# Fitting a nanobody to a helix-and-loop surface of a Dellaglioa protein

A surface that mixes hydrocarbon with polar groups poses a double problem: a binder must shield the nonpolar side chains from water without stranding the hydrogen-bonding and charged groups beside them. The target here, a Dellaglioa protein of the polyketide cyclase / dehydrase and lipid transport family, presented such a surface, with a largely nonpolar helical stretch bordered by loops of mixed character. The binder was a nanobody (VHH). All structures described here, and all gains, losses and neutral effects, were computed rather than measured.

The target sequence, possibly one domain of the protein, was: MNELLFSNTISIESSKETIALLLQNPKFLLKWVPDIIQVDPLDDQKFNIRRTDSALNKNEQLSISTENDTISYQSTGGKLEYTLSFILTSNDTKTLVEECFYLSPNNHSHLPLKLLTPIAKHAFNSNLQGLKKVIEIN

The starting nanobody was: QVQLQESGGGLVQAGGSLRLSCAASGNTFHLKVAGWYRQAPGKEREFVAGIWGRITVYADSVKGRFTISRDNAKNTVYLQMNSLKPEDTAVYYCAAWDTETEIYYWGQGTQVTVSS

Predicted complex (target, then binder):
Amino acid sequence: MNELLFSNTISIESSKETIALLLQNPKFLLKWVPDIIQVDPLDDQKFNIRRTDSALNKNEQLSISTENDTISYQSTGGKLEYTLSFILTSNDTKTLVEECFYLSPNNHSHLPLKLLTPIAKHAFNSNLQGLKKVIEIN
Amino acid sequence: QVQLQESGGGLVQAGGSLRLSCAASGNTFHLKVAGWYRQAPGKEREFVAGIWGRITVYADSVKGRFTISRDNAKNTVYLQMNSLKPEDTAVYYCAAWDTETEIYYWGQGTQVTVSS
């Protein structure tokens, strides 16, 4: 079972369908996640991700899945294995995006969760604000 | 072995400022990921501010008043605390994490008391 560590919420002035399409395109990560520097497809739903040297997961594999209005990225192969889910809810002309970070049950590293969780939550929220900016500028 | 030493705490009047320092000893450990936490009597330890690479993070209660920074040459992390309020009274702890070894350390804490 995956453990929810934190969640973030943002409202984006775009349709749920547009946001879902962009989130299902892994190359779009290069536009809004600053520490991702390379995205290499392995198949339609799996991708190799390389990040900057300061990142915990310098290399990882992402699998993308969609169920209803939820797009999920499942990360394996890095130091931290996780699932990042985006739950989309339409509100008139806007979409509420809830970003949920789940730690994989197979993580047995001695990660300092008290130290990391607040920092990770904020870093992911900062990236989520970048997603809003990129989508809304266009 | 790595030790974290906090300094700069003390008694200050409301509206005043203090600068906390957290220095790491040991020539093999770098303060790349560090944070400040605080604990008031009878309350749980809460996050105040963190730094990871170029990313800085603040709890809502201190945003705009506190600034975290790092001096890599001195292997030291700072917390500049401005516009202090009585509710900022707490023991402040530094914590740091080595992302390569996944080992983390806590300092022993420094008392900050803000009088009205």
């Amino acid at each position: 079972m995956n453990e929810l560590l934190f969640s973030n919420t943002i409202s984006i002035e775009s349709s749920k369908e547009t946001i879902a399409l962009l989130l299902q395109n892994p190359k779009f990560l290069l536009k809004w996640v600053p520490d991702i520097i390379q995205v290499d497809p392995l198949d339609d739903q799996k991708f190799n991700i390389r990040r900057t040297d300061s990142a915990l997961n310098k290399n990882e594999q992402l699998s993308i899945s969609t169920e209803n209005d939820t797009i999920s990225y499942q990360s394996t192969g890095g130091k931290l294995e996780y699932t990042l889910s985006f739950i989309l809810t339409s509100n008139d002309t806007k979409t509420l995006v809830e970003e949920c970070f789940y730690l994989s049950p197979n993580n047995h590293s001695h990660l300092p969760l008290k130290l990391l969780t607040p920092i990770a939550k904020h870093a992911f929220n900062s990236n989520l604000q970048g997603l809003k900016k990129v989508i809304e500028i266009n | 072995q790595v030790q974290l030493q906090e300094s700069g705490g003390g008694l200050v009047q409301a509206g005043g400022s203090l600068r906390l320092s957290c220095a790491a000893s040991g020539n093999t450990f770098h303060l790349k990921v560090a944070g400040w936490y605080r604990q008031a009597p009878g309350k749980e330890r809460e996050f105040v501010a963190g730094i990871w690479g170029r990313i800085t993070v603040y709890a809502d209660s201190v945003k705009g008043r506190f600034t975290i920074s790092r001096d890599n040459a001195k292997n030291t992390v700072y917390l500049q605390m401005n516009s202090l309020k009585p509710e900022d009274t707490a023991v402040y702890y530094c914590a740091a994490w080595d992302t390569e070894t996944e080992i983390y350390y806590w300092g022993q804490g420094t008392q900050v008391t803000v009088s009205s």

Numbering is sequential along each chain and follows no antibody scheme. In the starting model, the nanobody's framework residues Y37 and F47 lay along the target's K114, L115, P118 and I119. Of its complementarity-determining regions (CDRs), CDR2 placed W52 against target L56, L116 and I119, and CDR3 placed W97 against target L56, L111, P112 and L116. Each candidate was made by mutating the best nanobody so far, termed the reference, and was compared with it.

## The face opposite target L115 and I119

A95L, applied to the starting nanobody, yielded a looser predicted binder and was discarded. Binder A95 had rested against target L115, whereas the mutant could not be placed with confidence. Leucine may have been too large for a space suited to a methyl group.

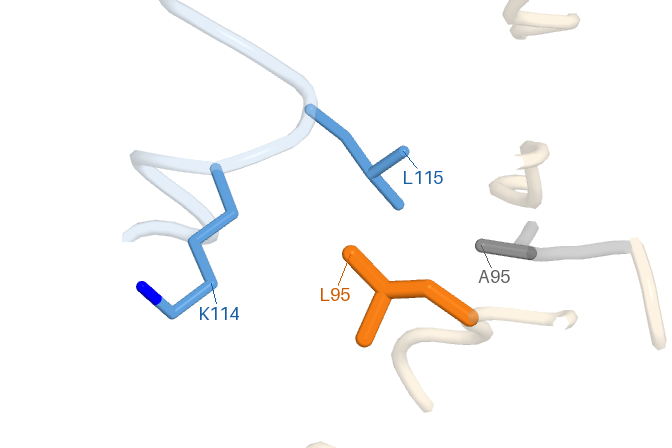
A95L beside target K114 and L115, with the old side chain in gray, the new one in orange and target residues in blue. Here and below, any dashes link polar atoms that lie close in one sampled model; the description keeps to bonds found in a majority of the models.

W52R+T99I+Y104L appeared highly detrimental to predicted binding, and the reference stood. Binder W52 had combined nonpolar packing with a hydrogen bond to the backbone of target S54, while Y104 had met target P112 and T99 had grazed target K79. No reliable pose emerged. Putting charged arginine among aliphatic side chains was a plausible cause, although the three mutations were not separated.

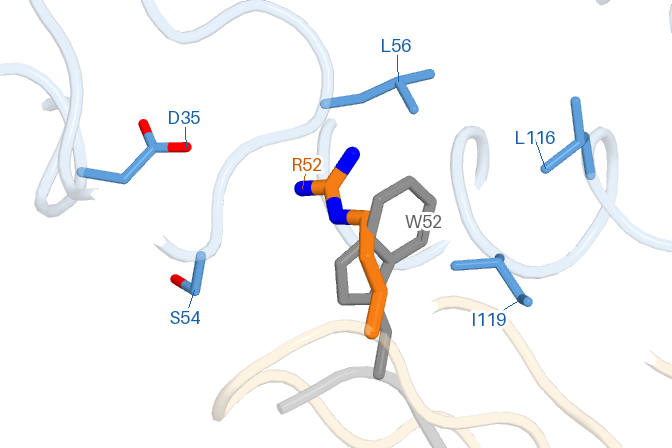
W52R with target D35, S54, L56, L116 and I119.

Applied to the reference, A96M was predicted to disfavor binding and was dropped. Binder A96 had made only marginal contact with target L115, and the methionine variant had no dependable pose. So small a contact did not explain the loss; the longer side chain may have disturbed the base of CDR3.

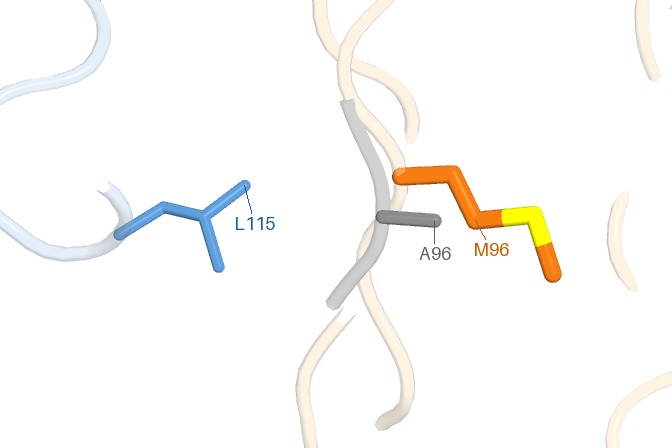
A96M near target L115.

A34G+I103V gave a weaker binder in the calculation and was not retained. Binder A34 had brushed target L115 and I119, I103 had no persistent partner, and the candidate's placement was uncertain. Both mutations removed carbon, perhaps loosening the nanobody's own packing, but the contacts offered little explanation.

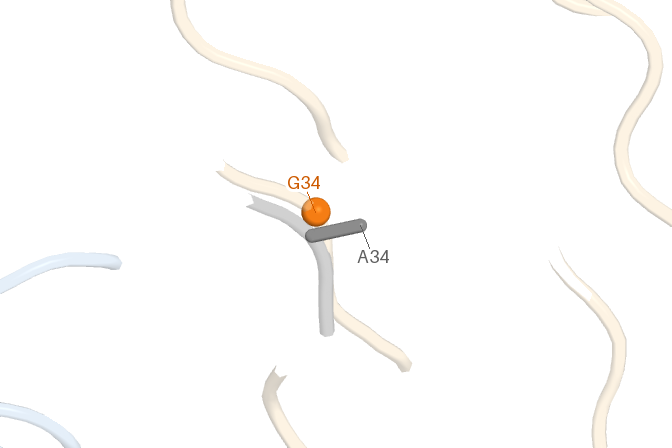
A34G, with no target residue close enough to be drawn.

## The rim at target S54 and P112

R54N appeared strongly beneficial to modelled binding and entered the reference. Arginine at this CDR2 position had found no stable partner, whereas asparagine formed a hydrogen bond with target S54. Binder K32 also gained packing against that serine and hydrogen bonds to the backbone of target D53 and A55. A short, neutral amide probably matched this polar loop better than a long, flexible cation.

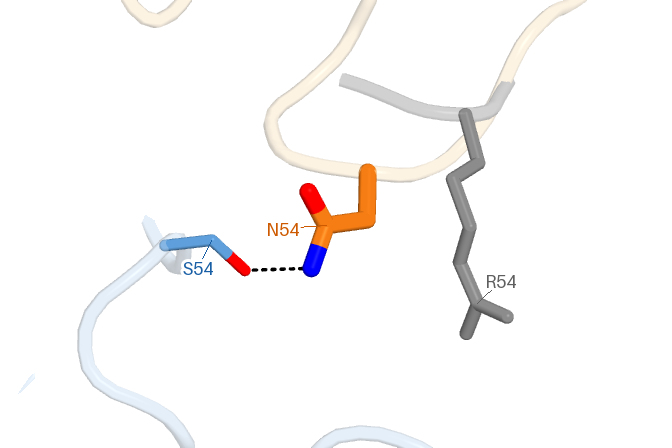
R54N beside target S54.

Introduced into that reference, N54H+Y104D favored predicted binding, and both mutations were carried forward. Histidine preserved the hydrogen bond to target S54, and aspartate lay against target P112 as tyrosine had, while binder K32 lost its bond to the backbone of target A55. These contacts did not account for the gain, although they suggested that position 104 did not require a ring.

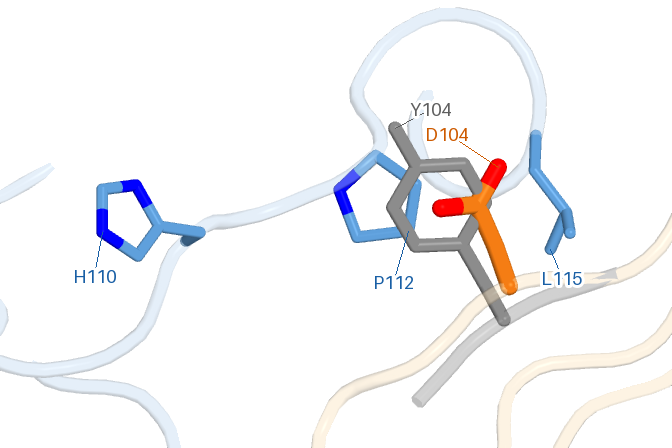
Y104D with target H110, P112 and L115.

## CDR2 and CDR3 around the nonpolar center

G50S+I51V yielded a much looser computed binder, leaving the reference unchanged. Both original residues had skimmed target I119. Serine now packed against it and valine made no lasting contact, while binder V57 lost its packing on target I119 and binder A95 on target L115. A hydroxyl pressed against isoleucine may have displaced better-matched nonpolar contacts, though the valine could also have contributed.

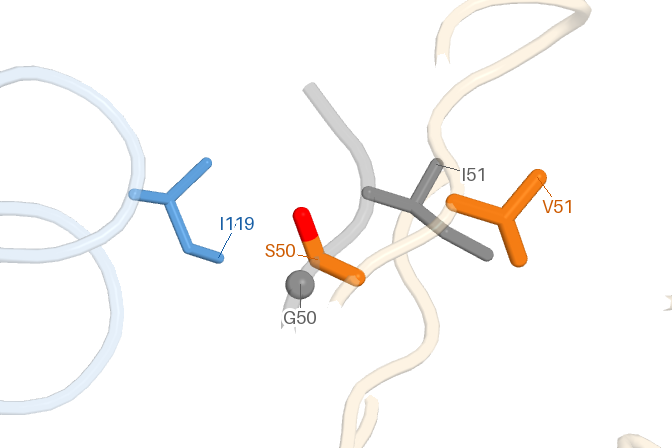
G50S+I51V beside target I119.

Y58E appeared severely detrimental to predicted binding and was rejected. Binder Y58 had only brushed target H122, and glutamate found no steady partner. Elsewhere, binder W97 left target L56 and binder E102 gained contact with target L111. Because the direct contact had been so slight, the tyrosine may have mattered indirectly, by supporting the binding face.

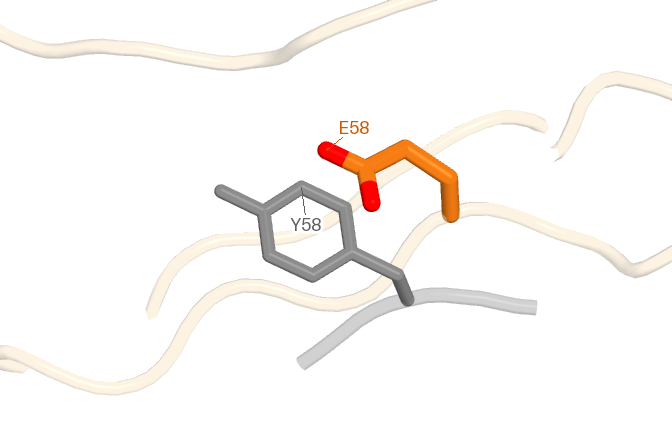
Y58E, with no target residue near enough to be shown.

Applied to the reference, H54L+W97Y strongly disfavored modelled binding and was set aside. Leucine could not reproduce histidine's side-chain hydrogen bond to target S54. Tyrosine retained target L111 and P112 but gave up L56, L115 and L116, which the larger indole had reached, and binder E102 no longer packed against target S109. Either the polar loss or the reduced nonpolar coverage could have dominated.

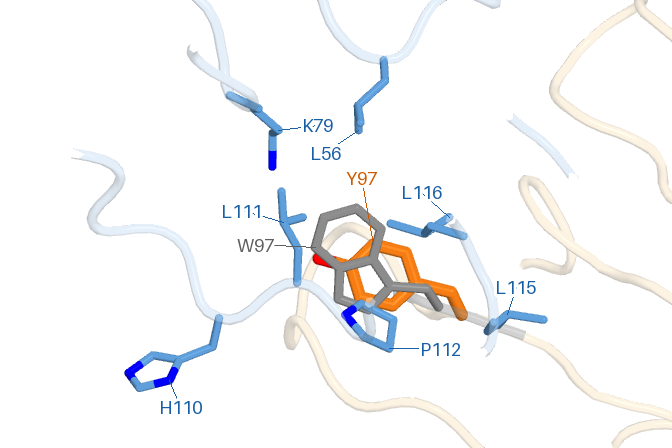
W97Y among target residues including L56, L111, P112, L115 and L116.

E102W produced a far weaker predicted binder, so the reference kept its glutamate. Binder E102 had formed a salt bridge with target K79 and a hydrogen bond with target S109. Tryptophan exchanged these for packing against target L111, while binder E100 took up a salt bridge to the lysine. In this setting, the limited burial of the ring apparently did not repay the lost polar interactions.

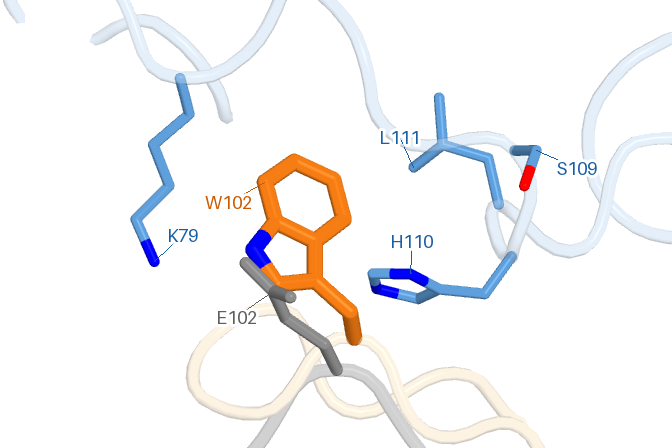
E102W with target K79, S109, H110 and L111.

G50V+G53L appeared very damaging to computed binding and was not kept. The glycines had lightly touched target I119 and S54, respectively. Valine now pressed on target P118 and I119, leucine had no stable contact, and the pose shifted: binder Y37 moved its hydrogen bond and packing from target L115 to K114, and binder F47 lost target I119. Together with the serine variant, this suggested little room at position 50, although neither substitution was tested alone.

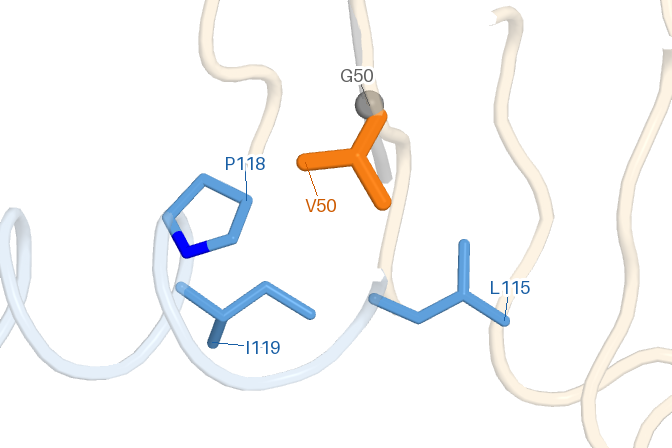
G50V near target L115, P118 and I119, with the old binder laid onto the new pose.

## The loops bearing target L56 and K79

Made in the reference, K32I+H54N was predicted to favor binding and was adopted. Binder K32 had lain against target S54, close to the like charge of target K58; isoleucine instead packed against target L56. Asparagine kept the hydrogen bond to target S54 and added one to target T52. Relief of repulsion, nonpolar contact and fuller hydrogen bonding could each have contributed.

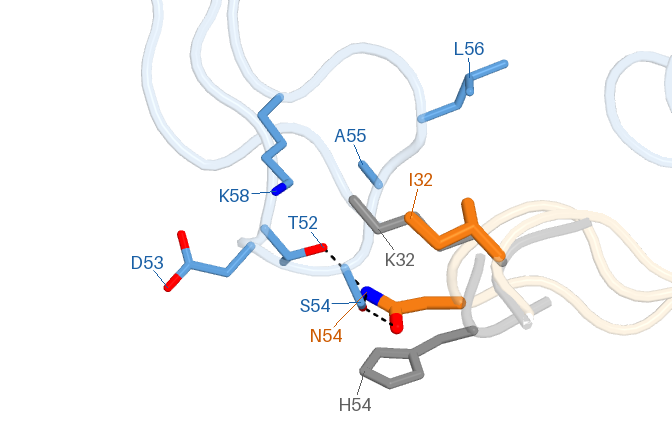
K32I+H54N with target T52, D53, S54, A55, L56 and K58.

T56Y+E102W+D104H yielded a tighter predicted binder, which became the reference. Binder position 56 had no steady contact before or after, while H104 kept target P112 and added L115. Binder E102 had by now only grazed target H108, and its replacement lay against target L56, L80, L111 and L116 and hydrogen-bonded to the backbone of target K79. Binder W52 gained target L116 and F124, although binder W97 relinquished target L56 and L111 and binder A95 lost target L115.

The contrast with E102W alone suggested a dependence on context: here the glutamate had no salt bridge to surrender, and the indole was more fully engaged. The accompanying mutations nevertheless prevented assigning the gain to tryptophan.

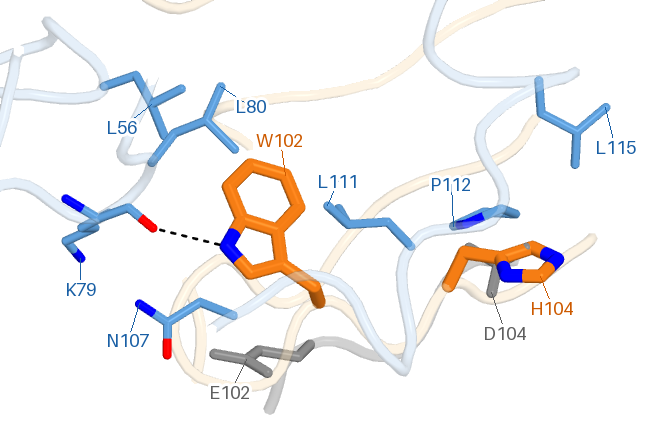
E102W+D104H among target residues including L56, K79, L80, L111, P112 and L115.

T99I+W102D appeared essentially inconsequential for predicted binding, and the reference was retained. Aspartate replaced the tryptophan's broad packing with a salt bridge to target K79, while binder E100 lost its own. Isoleucine maintained contact with target L56, and its backbone hydrogen-bonded to the same lysine. Binder W97 gained target L56 and K79, and binder A95 regained target L115, so charge pairing and redistributed packing may have offset the missing ring.

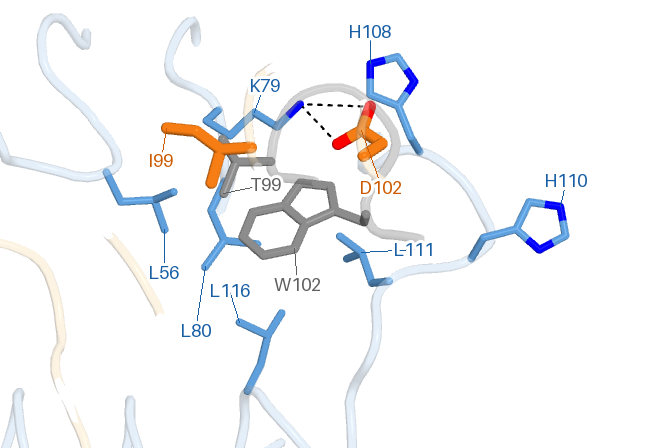
T99I+W102D with target residues including L56, K79, L80, L111 and L116.

Applied to the reference, I32K+W97F disfavored computed binding and was discarded. Lysine abandoned target L56 and, despite a hydrogen bond to the backbone of target D53, again approached target K58. Phenylalanine kept target P112 and L116 and gained L111, but lost L115 and I119. The result agreed with the earlier indications for isoleucine at 32 and tryptophan at 97, without isolating either.

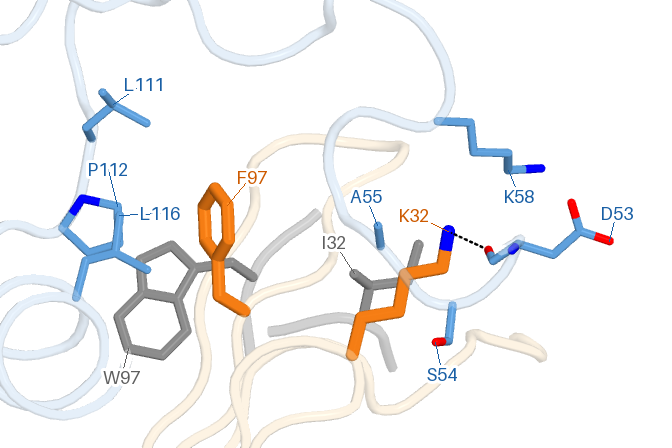
I32K+W97F with target D53, S54, A55, K58, L111, P112 and L116.

## Light contacts near target I119 and H122

A34D+G53S+Y58L gave a much looser modelled binder and was not carried forward. Binder A34 had skimmed target I119, G53 the target loop from S54 to L56, and Y58 target H122. The candidate had no trustworthy pose. A carboxylate facing the nonpolar helix may have been costly, but each of these positions had also been altered in an earlier unfavorable candidate.

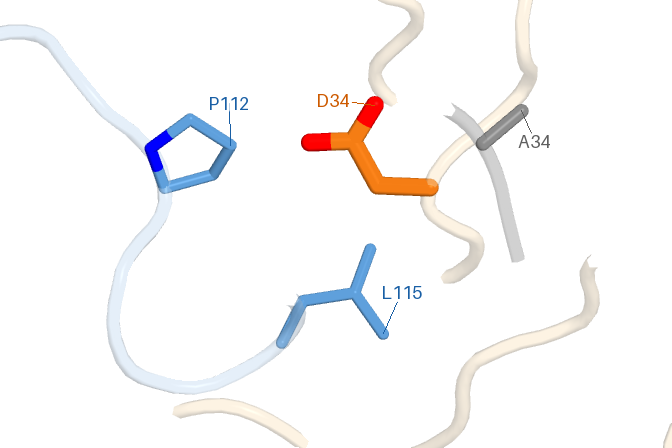
A34D near target P112 and L115.

## The assembled interface

The best design overall differed from the start by K32I+R54N+T56Y+E102W+Y104H. It was predicted to bind far better than the starting nanobody, through a confidently modelled interface.

Its sequence was: QVQLQESGGGLVQAGGSLRLSCAASGNTFHLIVAGWYRQAPGKEREFVAGIWGNIYVYADSVKGRFTISRDNAKNTVYLQMNSLKPEDTAVYYCAAWDTETWIHYWGQGTQVTVSS

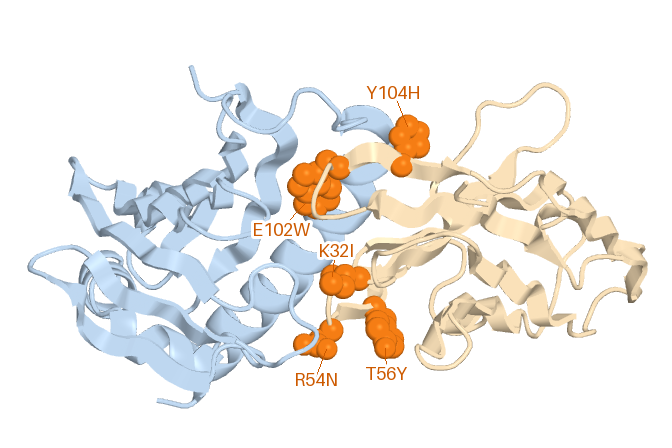
The whole final complex, with the target in pale blue, the binder in pale orange and side chains that differ from the start as orange spheres.

The predictions favored a broad aromatic center. Binder W52 and W97 covered the target's nonpolar surface around L116 and I119, supported by binder Y37, F47, V57 and W106 along the helix. Every candidate that replaced W52 or W97 fared worse, though always with other mutations present.

At the rim, they favored a compact hydrogen-bonding side chain at binder position 54, where asparagine gave the only gain traced to a single mutation, and an aliphatic residue at 32, facing target L56. Position 104 maintained contact with target P112 as tyrosine, aspartate or histidine. Position 102 accommodated either an acid paired with target K79 or a tryptophan well packed among the target's leucines, depending on the surrounding sequence.

The predictions argued against enlarging binder A95 or A96 and against replacing Y58, particularly with glutamate. On the less direct evidence of combined mutations, they also favored keeping binder A34, G50 and G53, and avoiding a positive charge beside target K58.